# Reading a MarR-family surface, one side chain at a time

The target is a DNA-binding MarR family transcriptional regulator from Pseudoteredinibacter, possibly only one domain of it. The binder is an 87-residue miniprotein. Everything here, structures and binding effects alike, is computed rather than measured, and only experiments could confirm it.

The target sequence: MSNPDKAFDIHEYIPFRLVVAQTKMHASLRPESAEGARAIAELSQTEFRILVLLASKGPMQPSAVAEAYGFDRAMVTRALSSLAKKGLLTNERQESNQRSKIAVLTEKGRQYAQVEFSVLEHYGQHLDKALDKGEKEKLFEIIDKLLNANEQFEP

The starting binder: RKITISDFFDILYAFIYRQIDKGKDVKDSLDFLKYFQENYIAPARERGGSGGESDLDRELTPEEMAELRREARKFMGDDADELDALL

Computed backbone of the complex, before any changes:
């Protein structure tokens, strides 16, 4: 039904709520300083996200990186190339000639991720204090339900 | 120049990345970052609340700056001189 009598309210649209929450929480993580700090470190937000992901999950293929964040492949390819140029990771070919490259953090890249983890952990503890027991786990369950429903959507 | 809590965080954050780029061990610098987060960032966020004002923009007093310089030296030894040069 494309035109019910009830007006569409964007604030009742779950994806809108999630984008707003992510945007506001990211801004609060490092308010005025976020842009300055990234400029001094000369890394983009996407580059930091990839470092953190690799530090948490270990070596990954570029396609897996793209899938984890919902990034397009071209964006990931450019970010991995930039990080490799800066000496923060390598794109290693596995011994099999049929395997795609796998992104692996260098020791320098692991140290960059450690700085970011310190900031993320501190803010994460702040957010956790706002929640009652079990609410964080329930939130994760709800998010997983939504992502599963999304995967089953047939346009 | 006057330095806010937020400015000090930015300078310390950038300093640590510069130390990594020089091949230095940063464990002590990360411990100092944690000290700053716990003693300056966290209290400022609690005072600021959610009303739209941020205590992170508060200027550090001369006494606070003196303490931070002393603490940086306790954590990092001579490496604190490079941080101080950025302040």
């Amino acid at each position: 039904m494309s035109n019910p009598d009830k007006a569409f309210d964007i604030h009742e649209y779950i994806p809108f709520r999630l984008v707003v929450a992510q945007t506001k929480m990211h801004a609060s993580l490092r308010p005025e300083s976020a842009e300055g700090a990234r400029a001094i470190a000369e890394l983009s937000q996407t580059e930091f996200r990839i470092l953190v992901l690799l530090a948490s999950k270990g070596p990954m293929q570029p396609s897996a990186v793209a899938e984890a964040y919902g990034f397009d492949r071209a964006m990931v390819t450019r970010a991995l190339s930039s990080l490799a140029k800066k000496g923060l990771l390598t794109n290693e070919r596995q011994e099999s000639n049929q395997r795609s490259k796998i992104a692996v953090l260098t020791e320098k890249g692991r140290q960059y991720a450690q700085v970011e983890f310190s900031v993320l952990e501190h803010y994460g503890q702040h957010l956790d204090k706002a929640l009652d027991k079990g609410e964080k786990e329930k939130l994760f369950e709800i998010i997983d339900k939504l992502l599963n429903a999304n995967e089953q959507f047939e346009p | 120049r006057k330095i806010t809590i937020s400015d000090f965080f930015d300078i310390l954050y950038a300093f640590i990345y510069r130390q990594i780029d020089k091949g230095k061990d940063v464990k002590d610098s990360l411990d100092f970052l944690k000290y700053f987060q716990e003693n300056y960032i966290a209290p400022a966020r609690e005072r600021g609340g959610s009303g739209g004002e941020s205590d992170l923009d508060r200027e550090l007093t001369p006494e606070e700056m003196a303490e931070l310089r002393r603490e940086a030296r306790k954590f990092m030894g001579d490496d604190a001189d490079e941080l101080d040069a950025l302040l």

The binder lays two helices across a mostly helical site. Its helix 1 runs past the target's Pro31, Ala37, Ile40, Val115 and Val119 towards Tyr112 and Lys108. Its helix 2 covers Gln114, Val115, Ser118 and His122, with Arg45 near Ser28 and Tyr123. The site is therefore a greasy strip with charged and polar groups around it.

Each step changes the current lead, and the result becomes the new lead only if it is predicted to bind better.

## The middle of helix 1 and its flanks

What happens when an aromatic residue in mid-helix becomes a smaller, branched one? Y13I replaces a binder tyrosine that hydrogen-bonds to the target's Arg30 and Glu116 and packs against Ala37, Val115 and Val119. The predicted effect on binding is improvement, and Y13I is carried forward. Ile13 makes only light contact with Val115 and Val119, while the backbone of binder Gln37 gains a hydrogen bond to His122. The contacts alone don't explain the gain; perhaps a compact, nonpolar side chain simply suits the two valines.

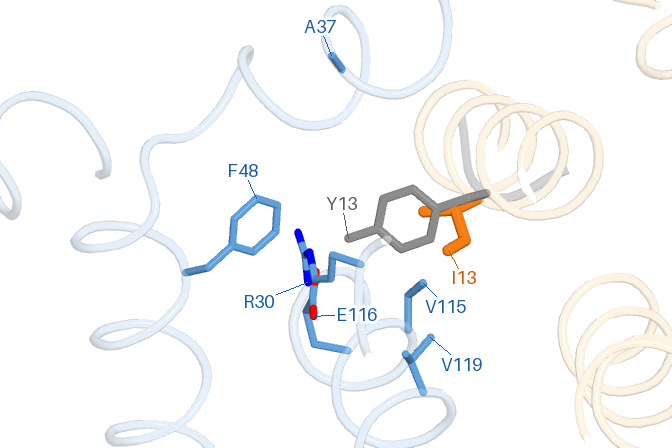
Y13I in close-up, with the old side chain in gray, the new one in orange and target residues including Arg30, Val115, Glu116 and Val119 in blue. In every panel, a dashed line is a polar contact in that particular model; the text counts only contacts that most of the models share.

Can a large aromatic stand in for an acid beside a lysine? This step pairs D21W with R45V. Asp21 forms a salt bridge with the target's Lys108 and a hydrogen bond to Tyr112; Arg45, on helix 2, bonds to the backbone of Ser28 and packs on Tyr123 and His126. Beneficial, detrimental or neutral? The prediction is detrimental, so the lead stays. Trp21 spreads over Lys86, Leu88, Lys108 and Tyr112, Val45 reaches only Gln125, and the binder shifts. Both replacements remove a charge, which may be the problem, but the pair can't be separated here.

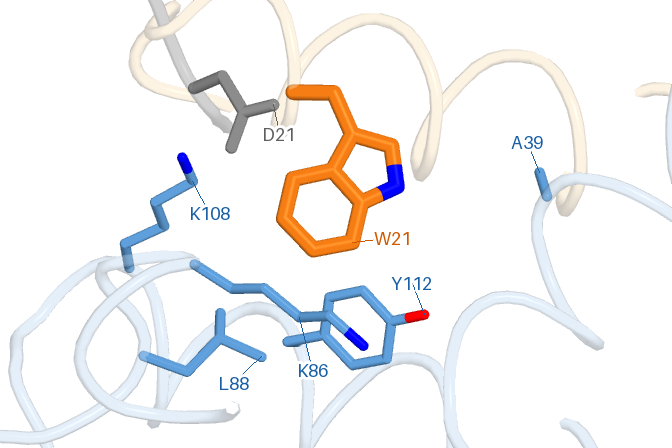
D21W in close-up, with the target's Lys86, Leu88, Lys108 and Tyr112 among the residues drawn.

Does one extra carbon on an acid matter? D10E lengthens a helix 1 side chain that hydrogen-bonds to the target's Ser33 and packs on Gly36. With it comes A42S, on helix 2, where alanine only grazes His122. Is binding impaired by the pair? Not according to the model, which expects it to be enhanced, and both replacements join the lead. Glu10 now forms a salt bridge with Arg30, and Ser42 hydrogen-bonds to His122. A longer acid and an added hydroxyl plausibly account for these contacts, though not for how much each contributes.

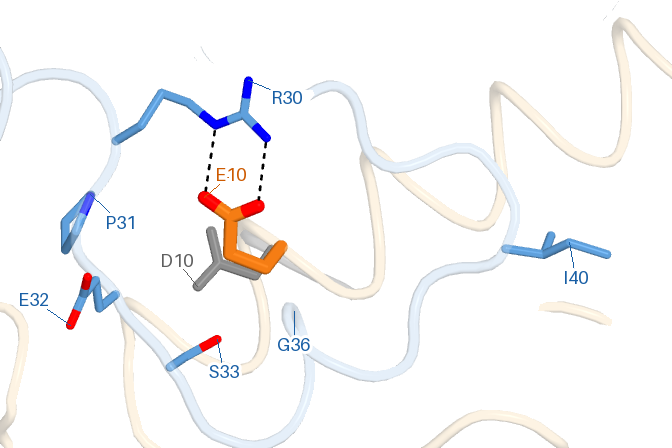
D10E in close-up, with the target's Arg30, Ser33 and Gly36 among the residues drawn.

## The loop and the inner face of helix 1

Does a loop residue away from the interface have any say? E53D shortens an acid that has no lasting contact with the target. The predicted consequence, is none: binding comes out about the same, and the lead is unchanged. Asp53 also finds no stable partner, and swapping one acid for another in such a spot would be expected to change little.

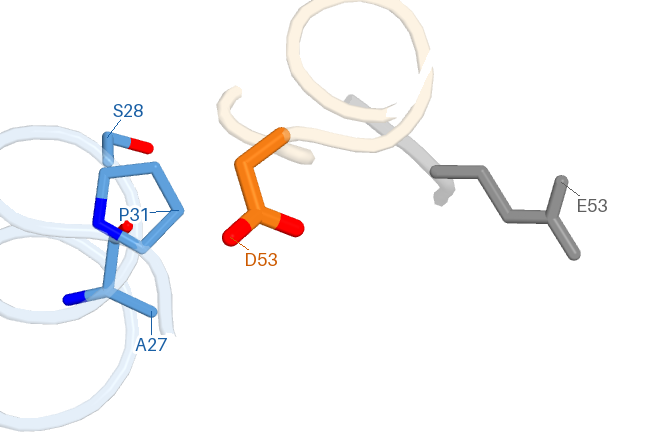
E53D in close-up, with the old binder laid onto the new pose and the target's Ala27, Ser28 and Pro31 drawn.

Is the tyrosine at position 17 needed as a tyrosine, or just as something greasy? Y17L tests this on a helix 1 residue that packs on the target's Tyr112 and Val115 and hydrogen-bonds to Glu116. Of beneficial, detrimental and neutral, the computed label is detrimental, by a large margin, and the lead stands. Leu17 still packs on Tyr112 and Val115, and adds Ala41, but it has no hydroxyl to offer Glu116. The binder also shifts, and Glu10 loses its salt bridge with Arg30. The missing polar contact is a likely part of the cost.

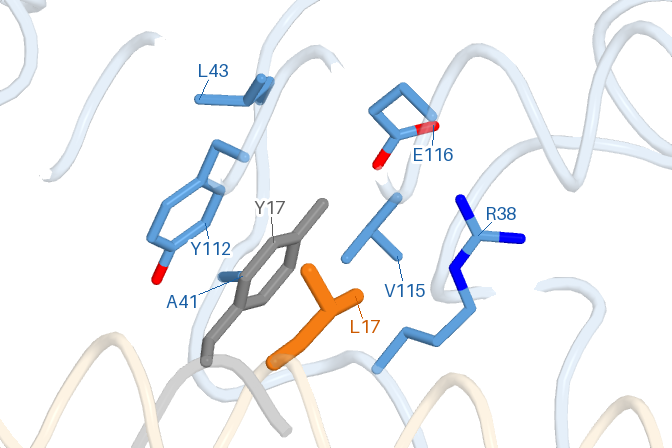
Y17L in close-up, with the target's Ala41, Tyr112, Val115 and Glu116 among the residues drawn.

What does tryptophan do at position 21 when nothing else changes? D21W now stands alone, replacing the aspartate that pairs with the target's Lys108 and hydrogen-bonds to Tyr112. Is binding impaired? Yes, and severely, by the model's estimate; the lead keeps Asp21. Trp21 still packs on Lys108, but the salt bridge and the hydrogen bond are gone, as is Glu10's salt bridge with Arg30. An uncharged ring can cover a lysine without balancing its charge, which probably explains much of the loss.

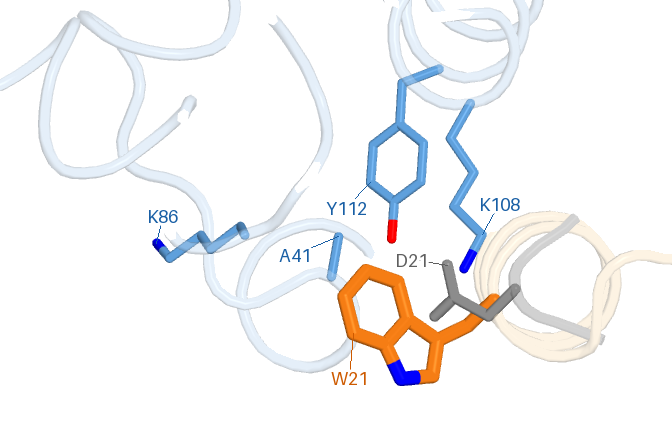
D21W in close-up, with the target's Ala41, Lys86, Lys108 and Tyr112 drawn.

## The start of helix 1 and the Gln114–Val115 patch

Can small adjustments at the edges add up? Three come together: S6A, at the start of helix 1, where serine packs on the target's Pro31; V26I, in a loop, where valine has no steady contact; and E53D again. The one-word forecast for binding is improvement, and all three enter the lead. Ala6 still packs on Pro31, Ile26 lightly touches Gln111, Gln114 and Val115, and the binder's Ile16 now packs on Val115. E53D was about neutral alone, so the gain more likely involves the other two, perhaps through added nonpolar contact, but nothing here separates them.

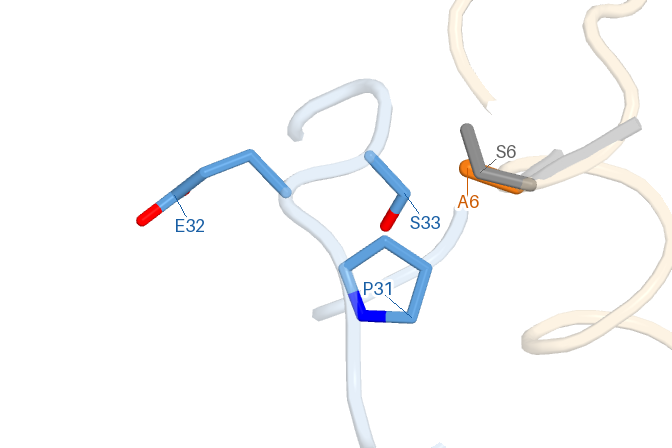
S6A in close-up, with the target's Pro31, Glu32 and Ser33 drawn.

Would a polar side chain do better beside a glutamine? L30Q changes a helix 2 leucine that packs on the target's Gln114 and Val115. Beneficial, detrimental or neutral? Detrimental, the model predicts, and the lead remains as it was. Gln30 does gain a hydrogen bond to Gln114, but it gives up Val115. Ile16 also leaves Val115, and Asp21 loses its salt bridge with Lys108. A polar amide is probably a poor exchange for a greasy side chain next to a valine.

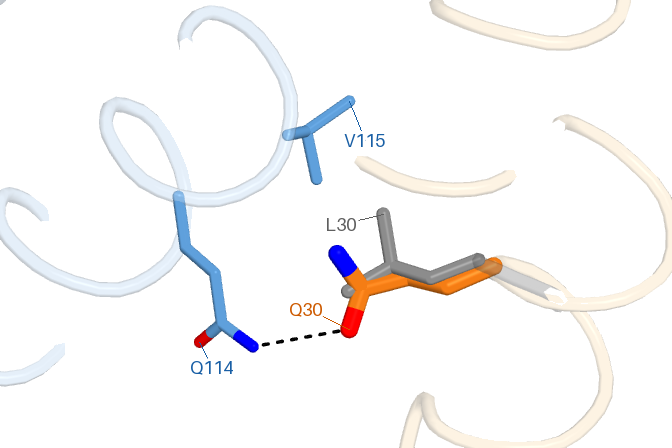
L30Q in close-up, with the target's Gln114 and Val115 drawn.

What does a single hydroxyl change near Pro31? F9Y adds one to a helix 1 ring that packs on the target's Pro31 and Val119. Is predicted binding impaired? No, it is about the same, so the lead does not move. Tyr9 keeps Val119 but lets go of Pro31, while Gln37's hydrogen bond shifts to the backbone of Ser118. The aromatic ring survives the change, which may be why so little is lost.

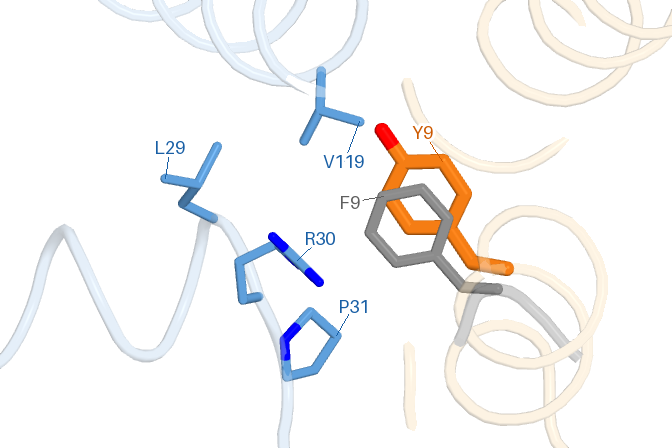
F9Y in close-up, with the target's Leu29, Arg30, Pro31 and Val119 drawn.

## Both helices at once

Does more grease help across the interface? A6L, L30M and Q37I arrive together. Ala6 packs on the target's Pro31, and Leu30 on Gln114 and Val115; Gln37 hydrogen-bonds to Ser118, bonds to His122 through its backbone and packs on that histidine. The expected consequence is decline, and a large one, so none is kept. Leu6 and Met30 hold the same neighbors as before. Ile37 keeps only its packing on His122, and the Glu10–Arg30 and Ser42–His122 contacts vanish too. Isoleucine's side chain cannot hydrogen-bond, a plausible part of the loss, though the three changes stay entangled.

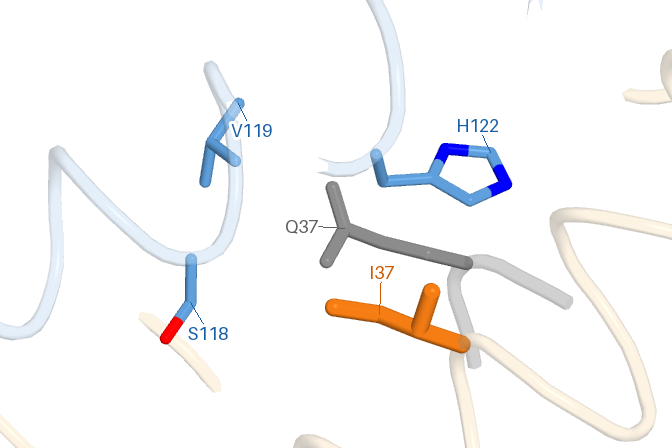
Q37I in close-up, with the target's Ser118, Val119 and His122 drawn.

What if an acid is removed at one edge and another added nearby? D7Y replaces a helix 1 aspartate that lightly touches the target's Ser33, Ala34 and Ala37, while L56E replaces a loop leucine that packs on Pro31. The label the model supports is detrimental, and the lead holds. Tyr7 packs on Ala37, but Glu56 has no steady contact, and Arg45 loses both Ser28 and Tyr123. A charged side chain has little reason to settle on a proline, though the blame can't be divided between the two replacements.

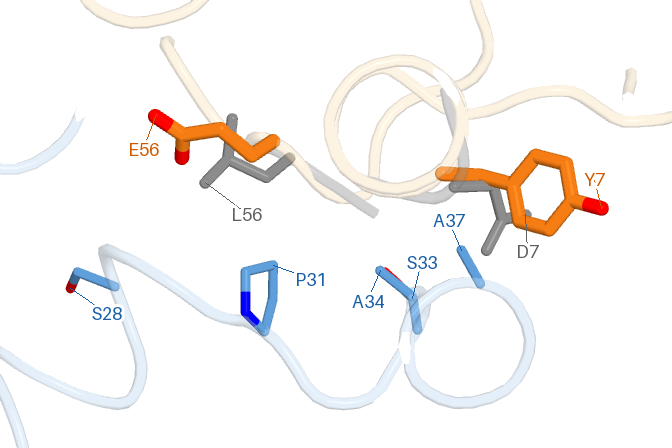
D7Y and L56E in close-up, with the target's Ser28, Pro31, Ser33, Ala34 and Ala37 drawn.

Is there room for bulk at Ala14, and for a tyrosine at Asp21? A14L enlarges a residue that packs on the target's Ile40, and D21Y removes the partner of Lys108 and Tyr112. Is binding impaired? Yes, heavily, in the model's view, and the lead is retained. The binder settles in a different pose: Leu14 packs on Ser33, while Tyr21 packs on Arg38 and Glu42 and hydrogen-bonds to Arg38. Losing the charge opposite Lys108 may contribute, as may the extra bulk at position 14.

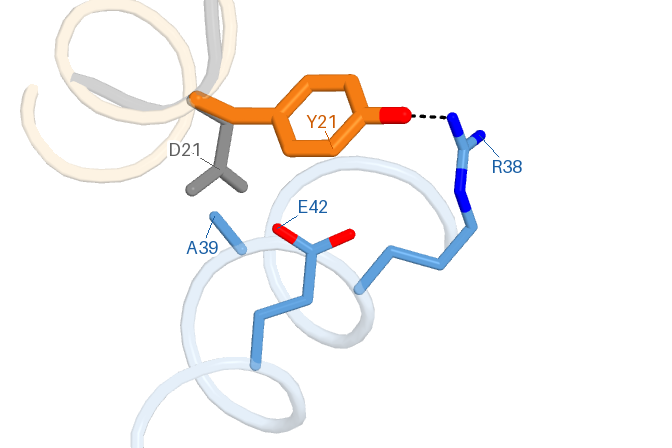
D21Y in close-up, with the old binder laid onto the new pose and the target's Arg38, Ala39 and Glu42 drawn.

Can other nonpolar and aromatic shapes fill in at three positions? Y17M replaces the tyrosine that packs on the target's Phe48, Tyr112 and Val115 and bonds to Glu116. L33V trims a leucine that brushes Val115, Ser118 and Val119. R45Y replaces the arginine that reaches the Ser28 backbone, Tyr123 and His126. The predicted result, is decline, again large, and the lead is untouched. Met17 loses Phe48 and Glu116, Val33 only grazes Ser118, and Tyr45 packs on His122 and His126 without the Ser28 bond. The binder shifts as well. Lost polar contacts are a reasonable suspect, but no single replacement can be blamed.

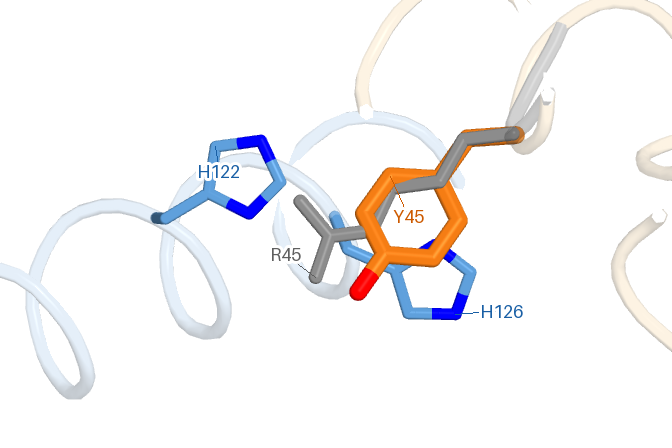
R45Y in close-up, with the old binder laid onto the new pose and the target's His122 and His126 drawn.

How does the site take three large aromatics? I13Y restores the original tyrosine where isoleucine packs on the target's Arg30 and Val119; D21W again removes the partner of Lys108 and Tyr112; L30W enlarges the residue on Gln114 and Val115. Beneficial, detrimental or neutral? Strongly detrimental, by prediction, and the lead stays. The model finds no dependable placement for this variant, so its new contacts can't be read. The lost charge at position 21 probably hurts, as it seemed to when changed alone, but the other two shares are unknown.

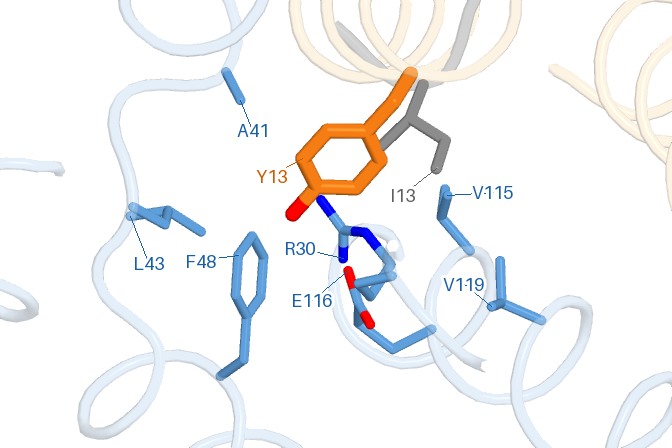
I13Y in close-up, with the variant laid onto the earlier design's pose and target residues including Arg30, Val115, Glu116 and Val119 drawn.

## The His122 corner

Would an acid serve His122 better than a hydroxyl? S42D replaces the helix 2 serine that hydrogen-bonds to this target histidine. Is binding impaired? Yes, the model expects it to be weaker, and the lead keeps Ser42. Asp42 still hydrogen-bonds to His122 and packs on it too, yet the neighboring Ile41 loses its packing there and Gln37 its backbone bond. The larger, charged group may crowd out those neighbors, although the direct contact alone would not have suggested a loss.

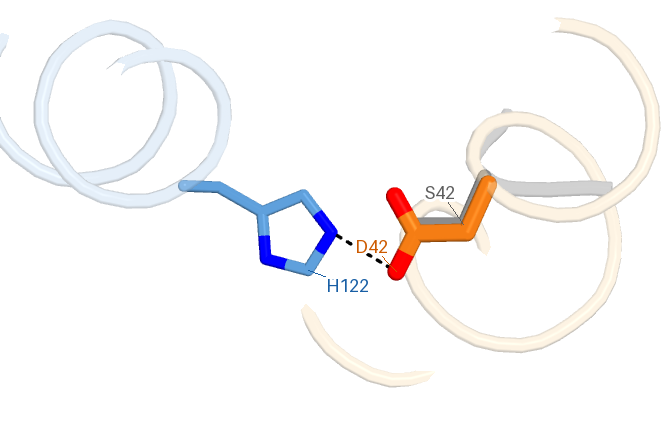
S42D in close-up, with the target's His122 drawn.

## The design that leads at the end

The best design overall carries Y13I, D10E, A42S, S6A, V26I and E53D, and is predicted to bind far better than the starting binder.

The final binder: RKITIADFFEILIAFIYRQIDKGKDIKDSLDFLKYFQENYISPARERGGSGGDSDLDRELTPEEMAELRREARKFMGDDADELDALL

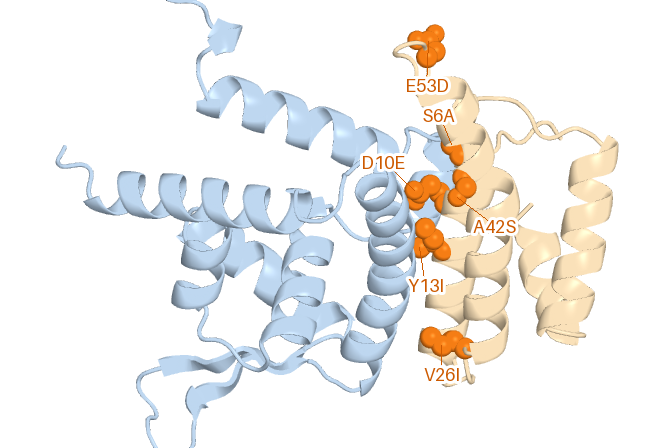
The whole final complex, with the target in pale blue, the binder in pale orange and the side chains that differ from the start as orange spheres.

## What this target wants from a binder

The predictions favor a nonpolar core with well-placed polar groups around it. On helix 1, position 13 does better with isoleucine than with tyrosine, facing Val115 and Val119. Position 17 favors tyrosine, which combines packing on Tyr112 and Val115 with a hydrogen bond to Glu116; leucine alone costs a great deal, and methionine fared badly in company. Position 9 accepts either phenylalanine or tyrosine.

Position 21 calls for an acid opposite Lys108. Tryptophan there is strongly unfavorable by itself, and every combination that removed the aspartate also declined. Glutamate at position 10 looks useful for reaching Arg30, but it arrived together with Ser42, so its own share is unproven.

On helix 2, position 30 favors leucine against Gln114 and Val115, and glutamine is a poor substitute. Near His122, a small serine at position 42 is preferred to aspartate. Keeping Gln37 and Arg45 for their hydrogen bonds, and a nonpolar residue at position 56 beside Pro31, is sensible but less certain, since those positions changed only alongside others.

What to avoid, then, is trading away the charge at Lys108, replacing Tyr17 with a plain greasy side chain, or judging a replacement by its new contact alone. Gln30 and Asp42 both bonded to their targets and were still predicted to weaken binding.